# Fitting a nanobody to the helical face of a STAS domain

The site on this target, a STAS domain-containing protein from a Planctomycetota bacterium, poses a mixed chemical problem. Its helices expose leucine, isoleucine, valine and phenylalanine side chains among arginines, a lysine and small polar residues. A binder has to cover the greasy surface without stranding the polar groups beside it.

Target sequence: MNVSPVVQQEENGVHIVSFQHDQQGQANADLVLTYFANEFLPGTAGHRRLVIDLTGVLSLNSASLGPLVQKLREMHDLDGHLALTGVTSPALKEIFALTRFDKVFPIYATRAEAIAAVRGPANAK

Starting nanobody sequence: QVQLVESGGGSVQAGGSLRLSCVASGDISSVQQYGWFRQAPGKEREGVAALFLAVDKTYYADSVKGRFTVSLDNAKNTVYLQMNSLKPEDTALYYCAALVFGGSSSDANGFEFYWGQGTQVTVSA

Predicted starting complex, target first:
Amino acid sequence: MNVSPVVQQEENGVHIVSFQHDQQGQANADLVLTYFANEFLPGTAGHRRLVIDLTGVLSLNSASLGPLVQKLREMHDLDGHLALTGVTSPALKEIFALTRFDKVFPIYATRAEAIAAVRGPANAK
Amino acid sequence: QVQLVESGGGSVQAGGSLRLSCVASGDISSVQQYGWFRQAPGKEREGVAALFLAVDKTYYADSVKGRFTVSLDNAKNTVYLQMNSLKPEDTALYYCAALVFGGSSSDANGFEFYWGQGTQVTVSA
């Protein structure tokens, strides 16, 4: 009831969003949808280096994908960097492929790779 | 609803150029992406190029990168595909497509592709 579905962390100047998992390693679909629809954009505002770890998220619909696309626009306007990781569920991969957003979102196999990508070289700020 | 009408197809010798046009009309304010796909006889339809409107980015299939250019004229609601250095393997029926989130109301899938009828491109050796 009072358990937040989202986990927020900072690592090496990177803001990281991920989701709590149940015993089967899955994030609660209704809570993920509610987070993206109502909390994601305000809760990540102003962060110029953002990683979203979708591990455990089995699928997304337009109500979740729309805010993700909006965040890409916001990052472009801020000269910031966004990366995804945890796009591992077959249904989730299919949604990104069907919408062709796998061609525009930077998607990495691991969280460490995603963090490195949004940090850039050590002398880039 | 989005309507898409392609034109500009035809026959050309290898090494030649063609410019395809796609006029979009209807409820186009919700369009998130315009794209070009192609289908050769006996093959599956493949994505050729895309323009992602929210972030103003383009994508090209490896087979056409450097030879094809996608663009949008917002004043005319027309998507173009400039095809240079054409090869016989570019012979296909070319489709314009538009990805829409939610249309005029939420749908069950949350997004939808609209397709034109296609325009034939034939490249002779």

Numbering is sequential along each chain and follows no antibody scheme. All structures and binding effects here are computed rather than measured, so they may be mistaken.

At the start, the binder's CDR2 loop lies against target L72, R73, R100, F101, K103 and V104. CDR3 covers target S62, L65, G66, I95, L98, T99 and F101. Binder Q33 in CDR1 hydrogen-bonds to the backbone of target T99, and binder F37 in the framework rests against target R100. This design is the first lead, and each mutant is built on the current lead and compared with it.

## 1. A to Y at position 54

The first mutant modeled is A to Y at position 54, and it appears to impair binding. In CDR2, binder A54 makes a backbone hydrogen bond to target R73. Tyrosine trades this for contact with target V69, while binder F37 loses target R100 and binder F52 loses target F101. The large ring may shift the neighboring interface. The starting design remains the lead.

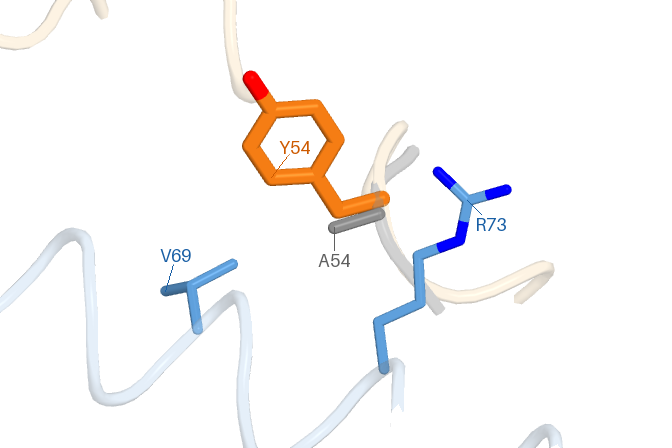
A to Y at position 54 beside target V69 and R73, with the old side chain gray, the new one orange and target residues blue. Only one of the repeated predictions is pictured each time, with dashes for its possible hydrogen bonds; the text follows the consensus of the predictions, so the two can differ.

## 2. G to Y at position 110

G to Y at position 110 is flagged for a large predicted loss of affinity. Binder G110 in CDR3 hydrogen-bonds through its backbone to target S62, whereas the mutant cannot be placed reliably on the target. A backbone lying this close probably leaves little room for a ring, and glycine stays.

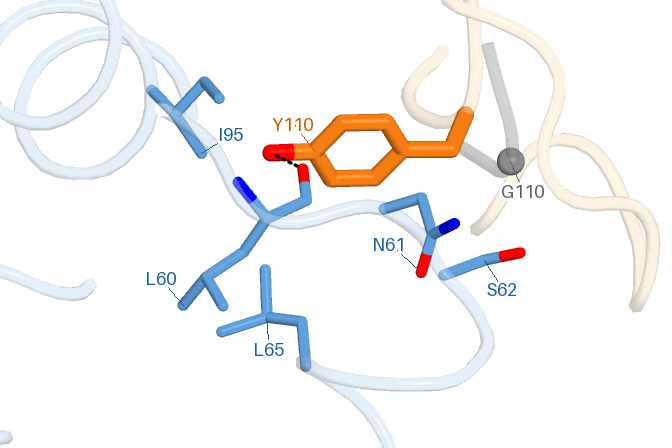
G to Y at position 110, with target L60, N61, S62, L65 and I95.

## 3. F to I at position 52 and Y to W at position 59

The mutant with F to I at position 52 and Y to W at position 59 looks like a long step backward in the predictions. In the lead's CDR2, F52 lies against target R100, F101 and V104, and binder Y59 against target R100 and K103. No dependable bound arrangement emerges for the mutant. Either removing the first ring or enlarging the second could be responsible, and neither substitution is kept.

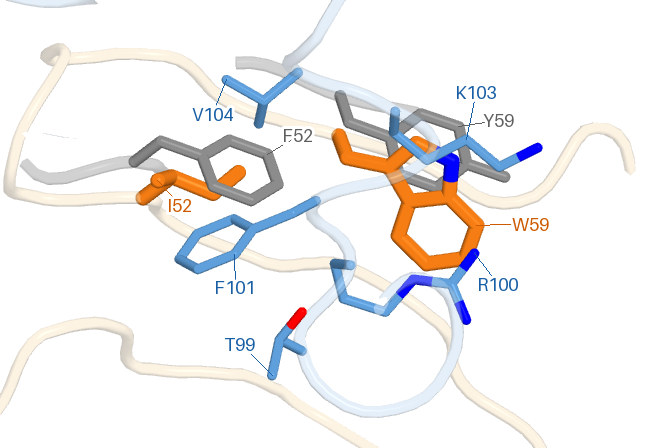
F to I at position 52 and Y to W at position 59, with target T99, R100, F101, K103 and V104.

## 4. V to I at position 55 and N to L at position 109

For V to I at position 55 with N to L at position 109, the computed outcome is a binder likely tighter than the current lead. Binder I55 keeps valine's contacts with target L72 and R73, and the longer side chain also reaches target V104.

In CDR3, binder N109 only grazes target N61 and S62. Its replacement forms a hydrogen bond between its backbone and that of target S62, and takes over the contact with target I95 from binder F111. Both substitutions bring nonpolar carbon to nonpolar surface, although their contributions cannot be separated. The double mutant becomes the current lead.

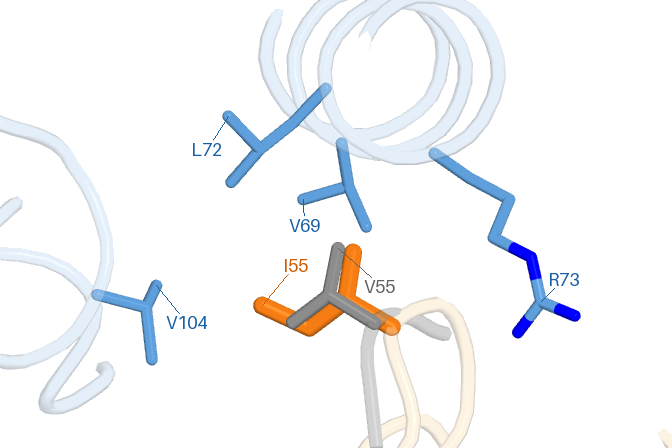
V to I at position 55, with target V69, L72, R73 and V104.

## 5. I to F at position 55

The model suggests that I to F at position 55 leaves affinity far lower than before. Phenylalanine retains isoleucine's contacts with target L72, R73 and V104 and adds target V69, while binder F113 settles against target L98. These contacts do not explain the loss, though a rigid ring may fit less comfortably here than a branched aliphatic chain. Isoleucine stays.

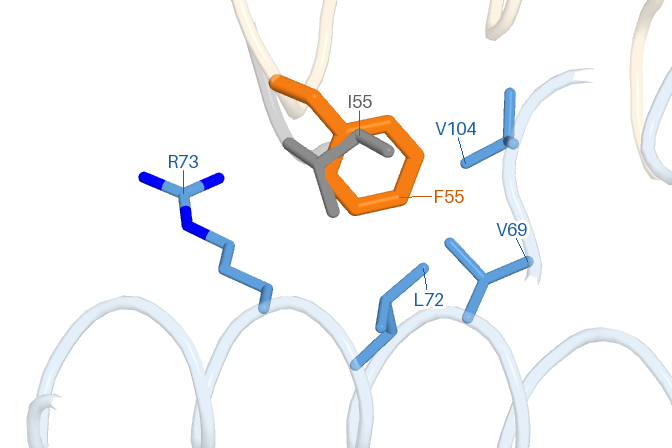
I to F at position 55, with target V69, L72, R73 and V104.

## 6. Y to N at position 59 and F to Y at position 113

With Y to N at position 59 and F to Y at position 113, predicted engagement of the target stays about the same. Binder position 59 touches target K103 with either side chain. Binder F113 only brushes target L98, whereas tyrosine hydrogen-bonds to that residue's backbone. The substitutions may each be neutral or may offset one another, and neither is carried forward.

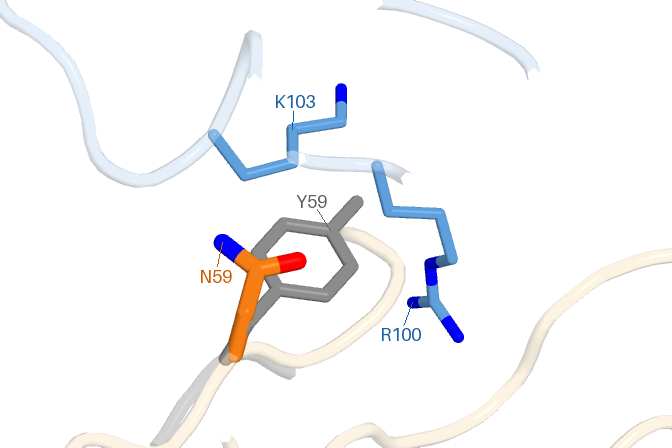
Y to N at position 59, with target R100 and K103.

## 7. A to V at position 54

Modeled here is A to V at position 54, which appears to enhance binding. Binder A54's backbone hydrogen bond to target R73 gives way to nonpolar contact with target V69. Tyrosine makes the same exchange in mutant 1 and fares worse, which suggests that size matters: valine reaches the helix without costing contacts elsewhere. This mutant becomes the current lead.

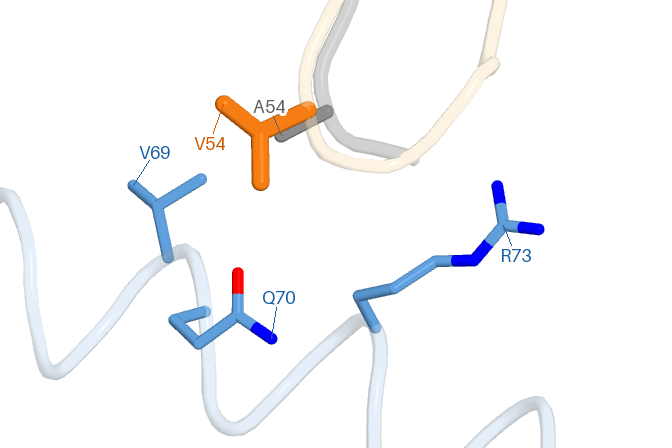
A to V at position 54, with target V69, Q70 and R73.

## 8. F to Y at position 101 and A to K at position 108

F to Y at position 101 with A to K at position 108 raises a flag for a steep drop in predicted affinity. Binder F101 sits against target S62, L65, G66 and F101, while binder A108 hardly reaches target N61. The mutant has no reliable placement. Burying a hydroxyl in a largely nonpolar patch could be costly, but so could the new lysine. The lead is unchanged.

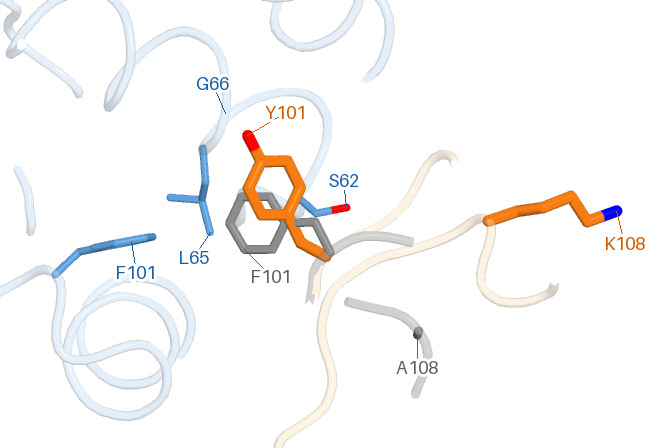
F to Y at position 101 and A to K at position 108, laid onto the earlier design's pose, with target S62, L65, G66 and F101.

## 9. L to H at position 99

The mutant with L to H at position 99 looks like a major setback for predicted binding. Binder L99 in CDR3 rests against target T99, and with histidine the bound structure becomes uncertain. A polar ring is probably a poor substitute for leucine's hydrocarbon here, so leucine stays.

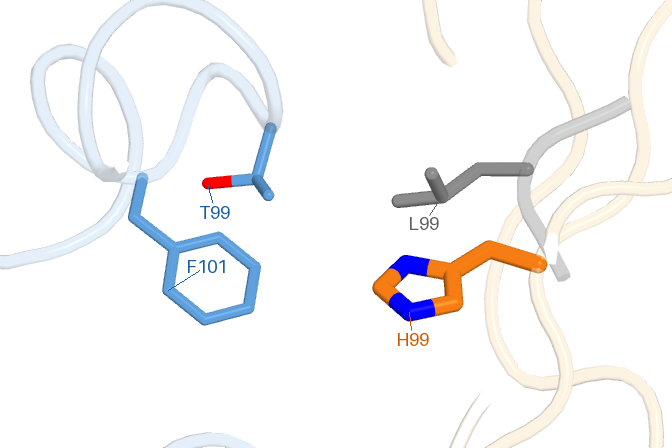
L to H at position 99, with target T99 and F101.

## 10. F to V at position 113

For F to V at position 113, the computed outcome is a binder likely much looser than the current lead. Binder F113 makes only glancing contact with target L98, yet the valine mutant yields no trustworthy complex. So light a contact does not account for the loss; the ring may also support the shape of CDR3. The substitution is dropped.

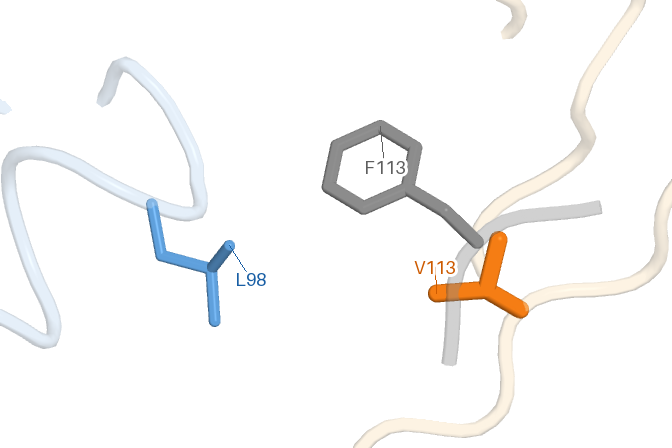
F to V at position 113, with target L98.

## 11. F to G at position 111

The model suggests that F to G at position 111 sharply lowers affinity. Binder F111 covers target L98 and T99, and without it no convincing binding geometry emerges. Glycine removes the whole side chain and frees the backbone, so both packing and loop shape may suffer. The lead keeps phenylalanine.

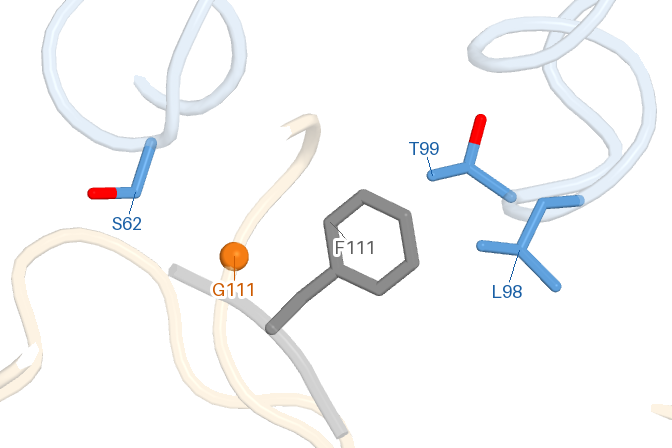
F to G at position 111, with target S62, L98 and T99.

## 12. L to I at position 109

With L to I at position 109, predicted engagement of the target wanes. The backbone hydrogen bond to target S62 survives, but the contact with target I95 disappears. Binder F111 also loses target L98, although binder V54 gains contact with target R73. Isoleucine branches nearer the backbone than leucine does, which may keep it from filling the same space. Leucine stays.

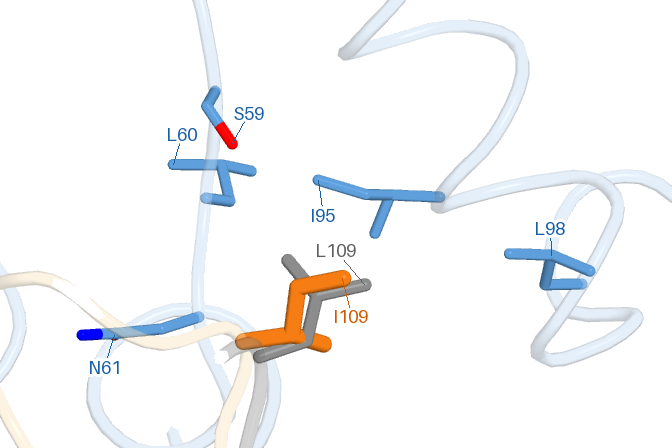
L to I at position 109, with target S59, L60, N61, I95 and L98.

## 13. L to D at position 99

When L to D at position 99 is modeled, it appears to impair binding severely. Binder L99 lies against target T99, but the aspartate mutant cannot be positioned with any certainty. Stripping water from a carboxylate is costly, and together with the histidine result this suggests a need for a nonpolar side chain. The lead stands.

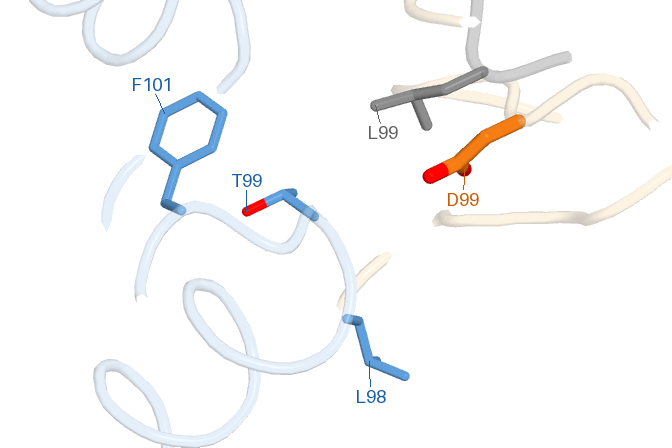
L to D at position 99, with target L98, T99 and F101.

## 14. Y to F at position 59 and F to Y at position 101

Y to F at position 59 with F to Y at position 101 is flagged for a heavy loss of computed affinity. In the lead, binder Y59 meets target K103, and binder F101 meets target S62, L65, G66 and F101. The mutant's placement is unresolved. Tyrosine at binder position 101 is shared with mutant 8, making its hydroxyl the likelier cause, but it is never tested alone. Both substitutions are dropped.

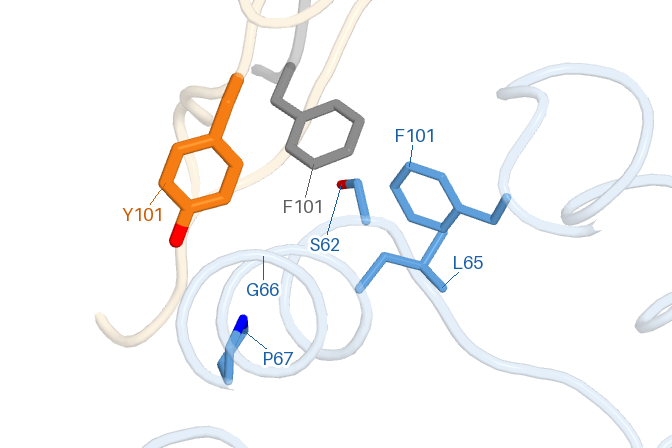
F to Y at position 101, with target S62, L65, G66, P67 and F101.

## 15. G to A at position 110

In the predictions, G to A at position 110 looks like a step backward. Alanine touches target N61 but lacks glycine's backbone hydrogen bond to target S62. Contact with target I95 also passes from binder L109 back to binder F111. Even a methyl group seems to rearrange this stretch, consistent with the larger penalty for tyrosine. Glycine is retained.

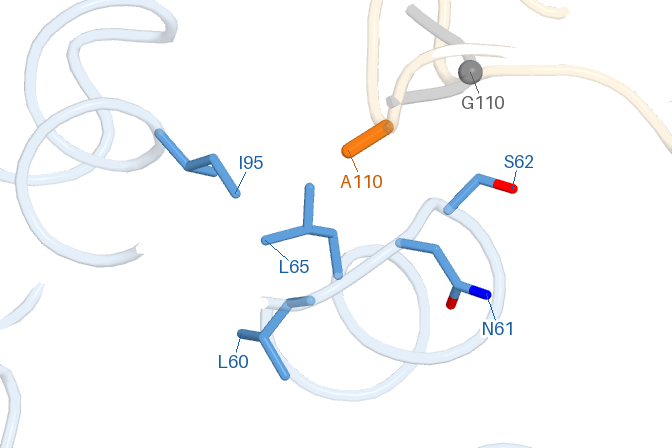
G to A at position 110, with target L60, N61, S62, L65 and I95.

## 16. F to W at position 113

For F to W at position 113, the computed outcome is a binder likely tighter than the current lead. Where binder F113 skims target L98, tryptophan hydrogen-bonds to that residue's backbone and lies against target R100. Indole offers both an NH donor and a broad face suited to arginine. Tyrosine also bonds to this backbone in mutant 6, with no net gain for that pair, so the arginine contact may be what distinguishes tryptophan. This mutant becomes the current lead.

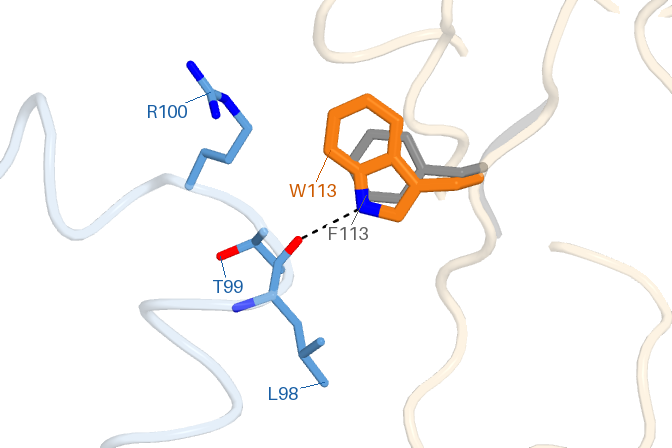
F to W at position 113, with target L98, T99 and R100.

## 17. A to P at position 108

The model suggests that A to P at position 108 leaves affinity about where it is. Binder A108 has only marginal contact with target N61, and proline makes no lasting contact with the target. There seems to be little interaction to lose, and the lead keeps alanine.

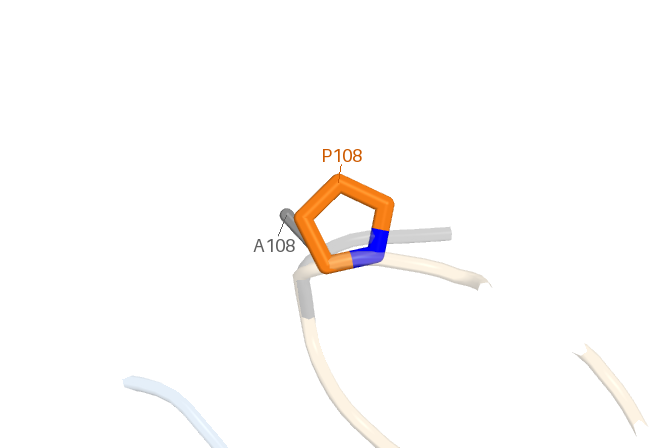
A to P at position 108, with no target residue close enough to be drawn.

## The final design

The best design is mutant 16, which carries A to V at position 54, V to I at position 55, N to L at position 109 and F to W at position 113. It is predicted to bind far better than the starting nanobody, and its interface is modeled with confidence.

Final sequence: QVQLVESGGGSVQAGGSLRLSCVASGDISSVQQYGWFRQAPGKEREGVAALFLVIDKTYYADSVKGRFTVSLDNAKNTVYLQMNSLKPEDTALYYCAALVFGGSSSDALGFEWYWGQGTQVTVSA

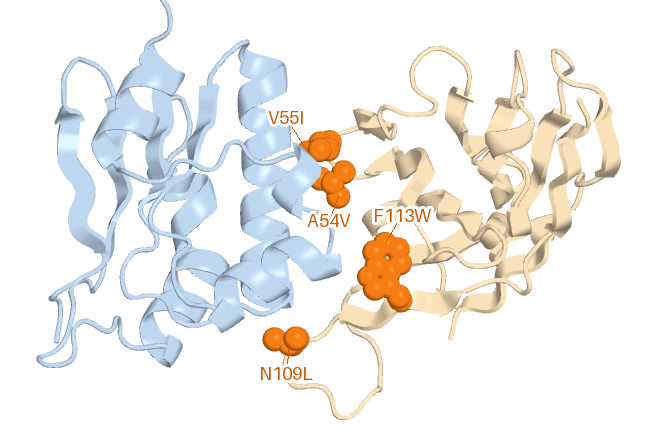
The whole final complex, with the target pale blue, the binder pale orange and side chains that differ from the start as orange spheres.

## What this target wants from a binder

In CDR2, the predictions favor branched aliphatic side chains at positions 54 and 55. In the final complex, binder V54 contacts target V69 and Q70 and again shows the backbone hydrogen bond to target R73. Binder I55 spans target V69, L72, R73 and V104.

In CDR3, they favor leucine at 99 against target T99, phenylalanine at 101 against the patch around target L65, and phenylalanine at 111 over target L65, L98 and T99. Binder L109 covers target I95, and both it and binder G110 hold target S62 through their backbones. Tryptophan at 113 pairs a hydrogen bond to the backbone of target L98 with packing against target R100.

Binder Q33, F37 and F52 also gather around target R100, and binder Y59 meets target K103, though none is varied alone.

The predictions argue against aromatic rings at binder positions 54 and 55, polar or charged residues at 99, isoleucine at 109, anything larger than glycine at 110, and small replacements for the rings at 111 and 113. With less certainty, they also disfavor a hydroxyl at 101. Overall, they favor nonpolar side chains sized to each patch, held in place by hydrogen bonds that mostly involve backbone atoms.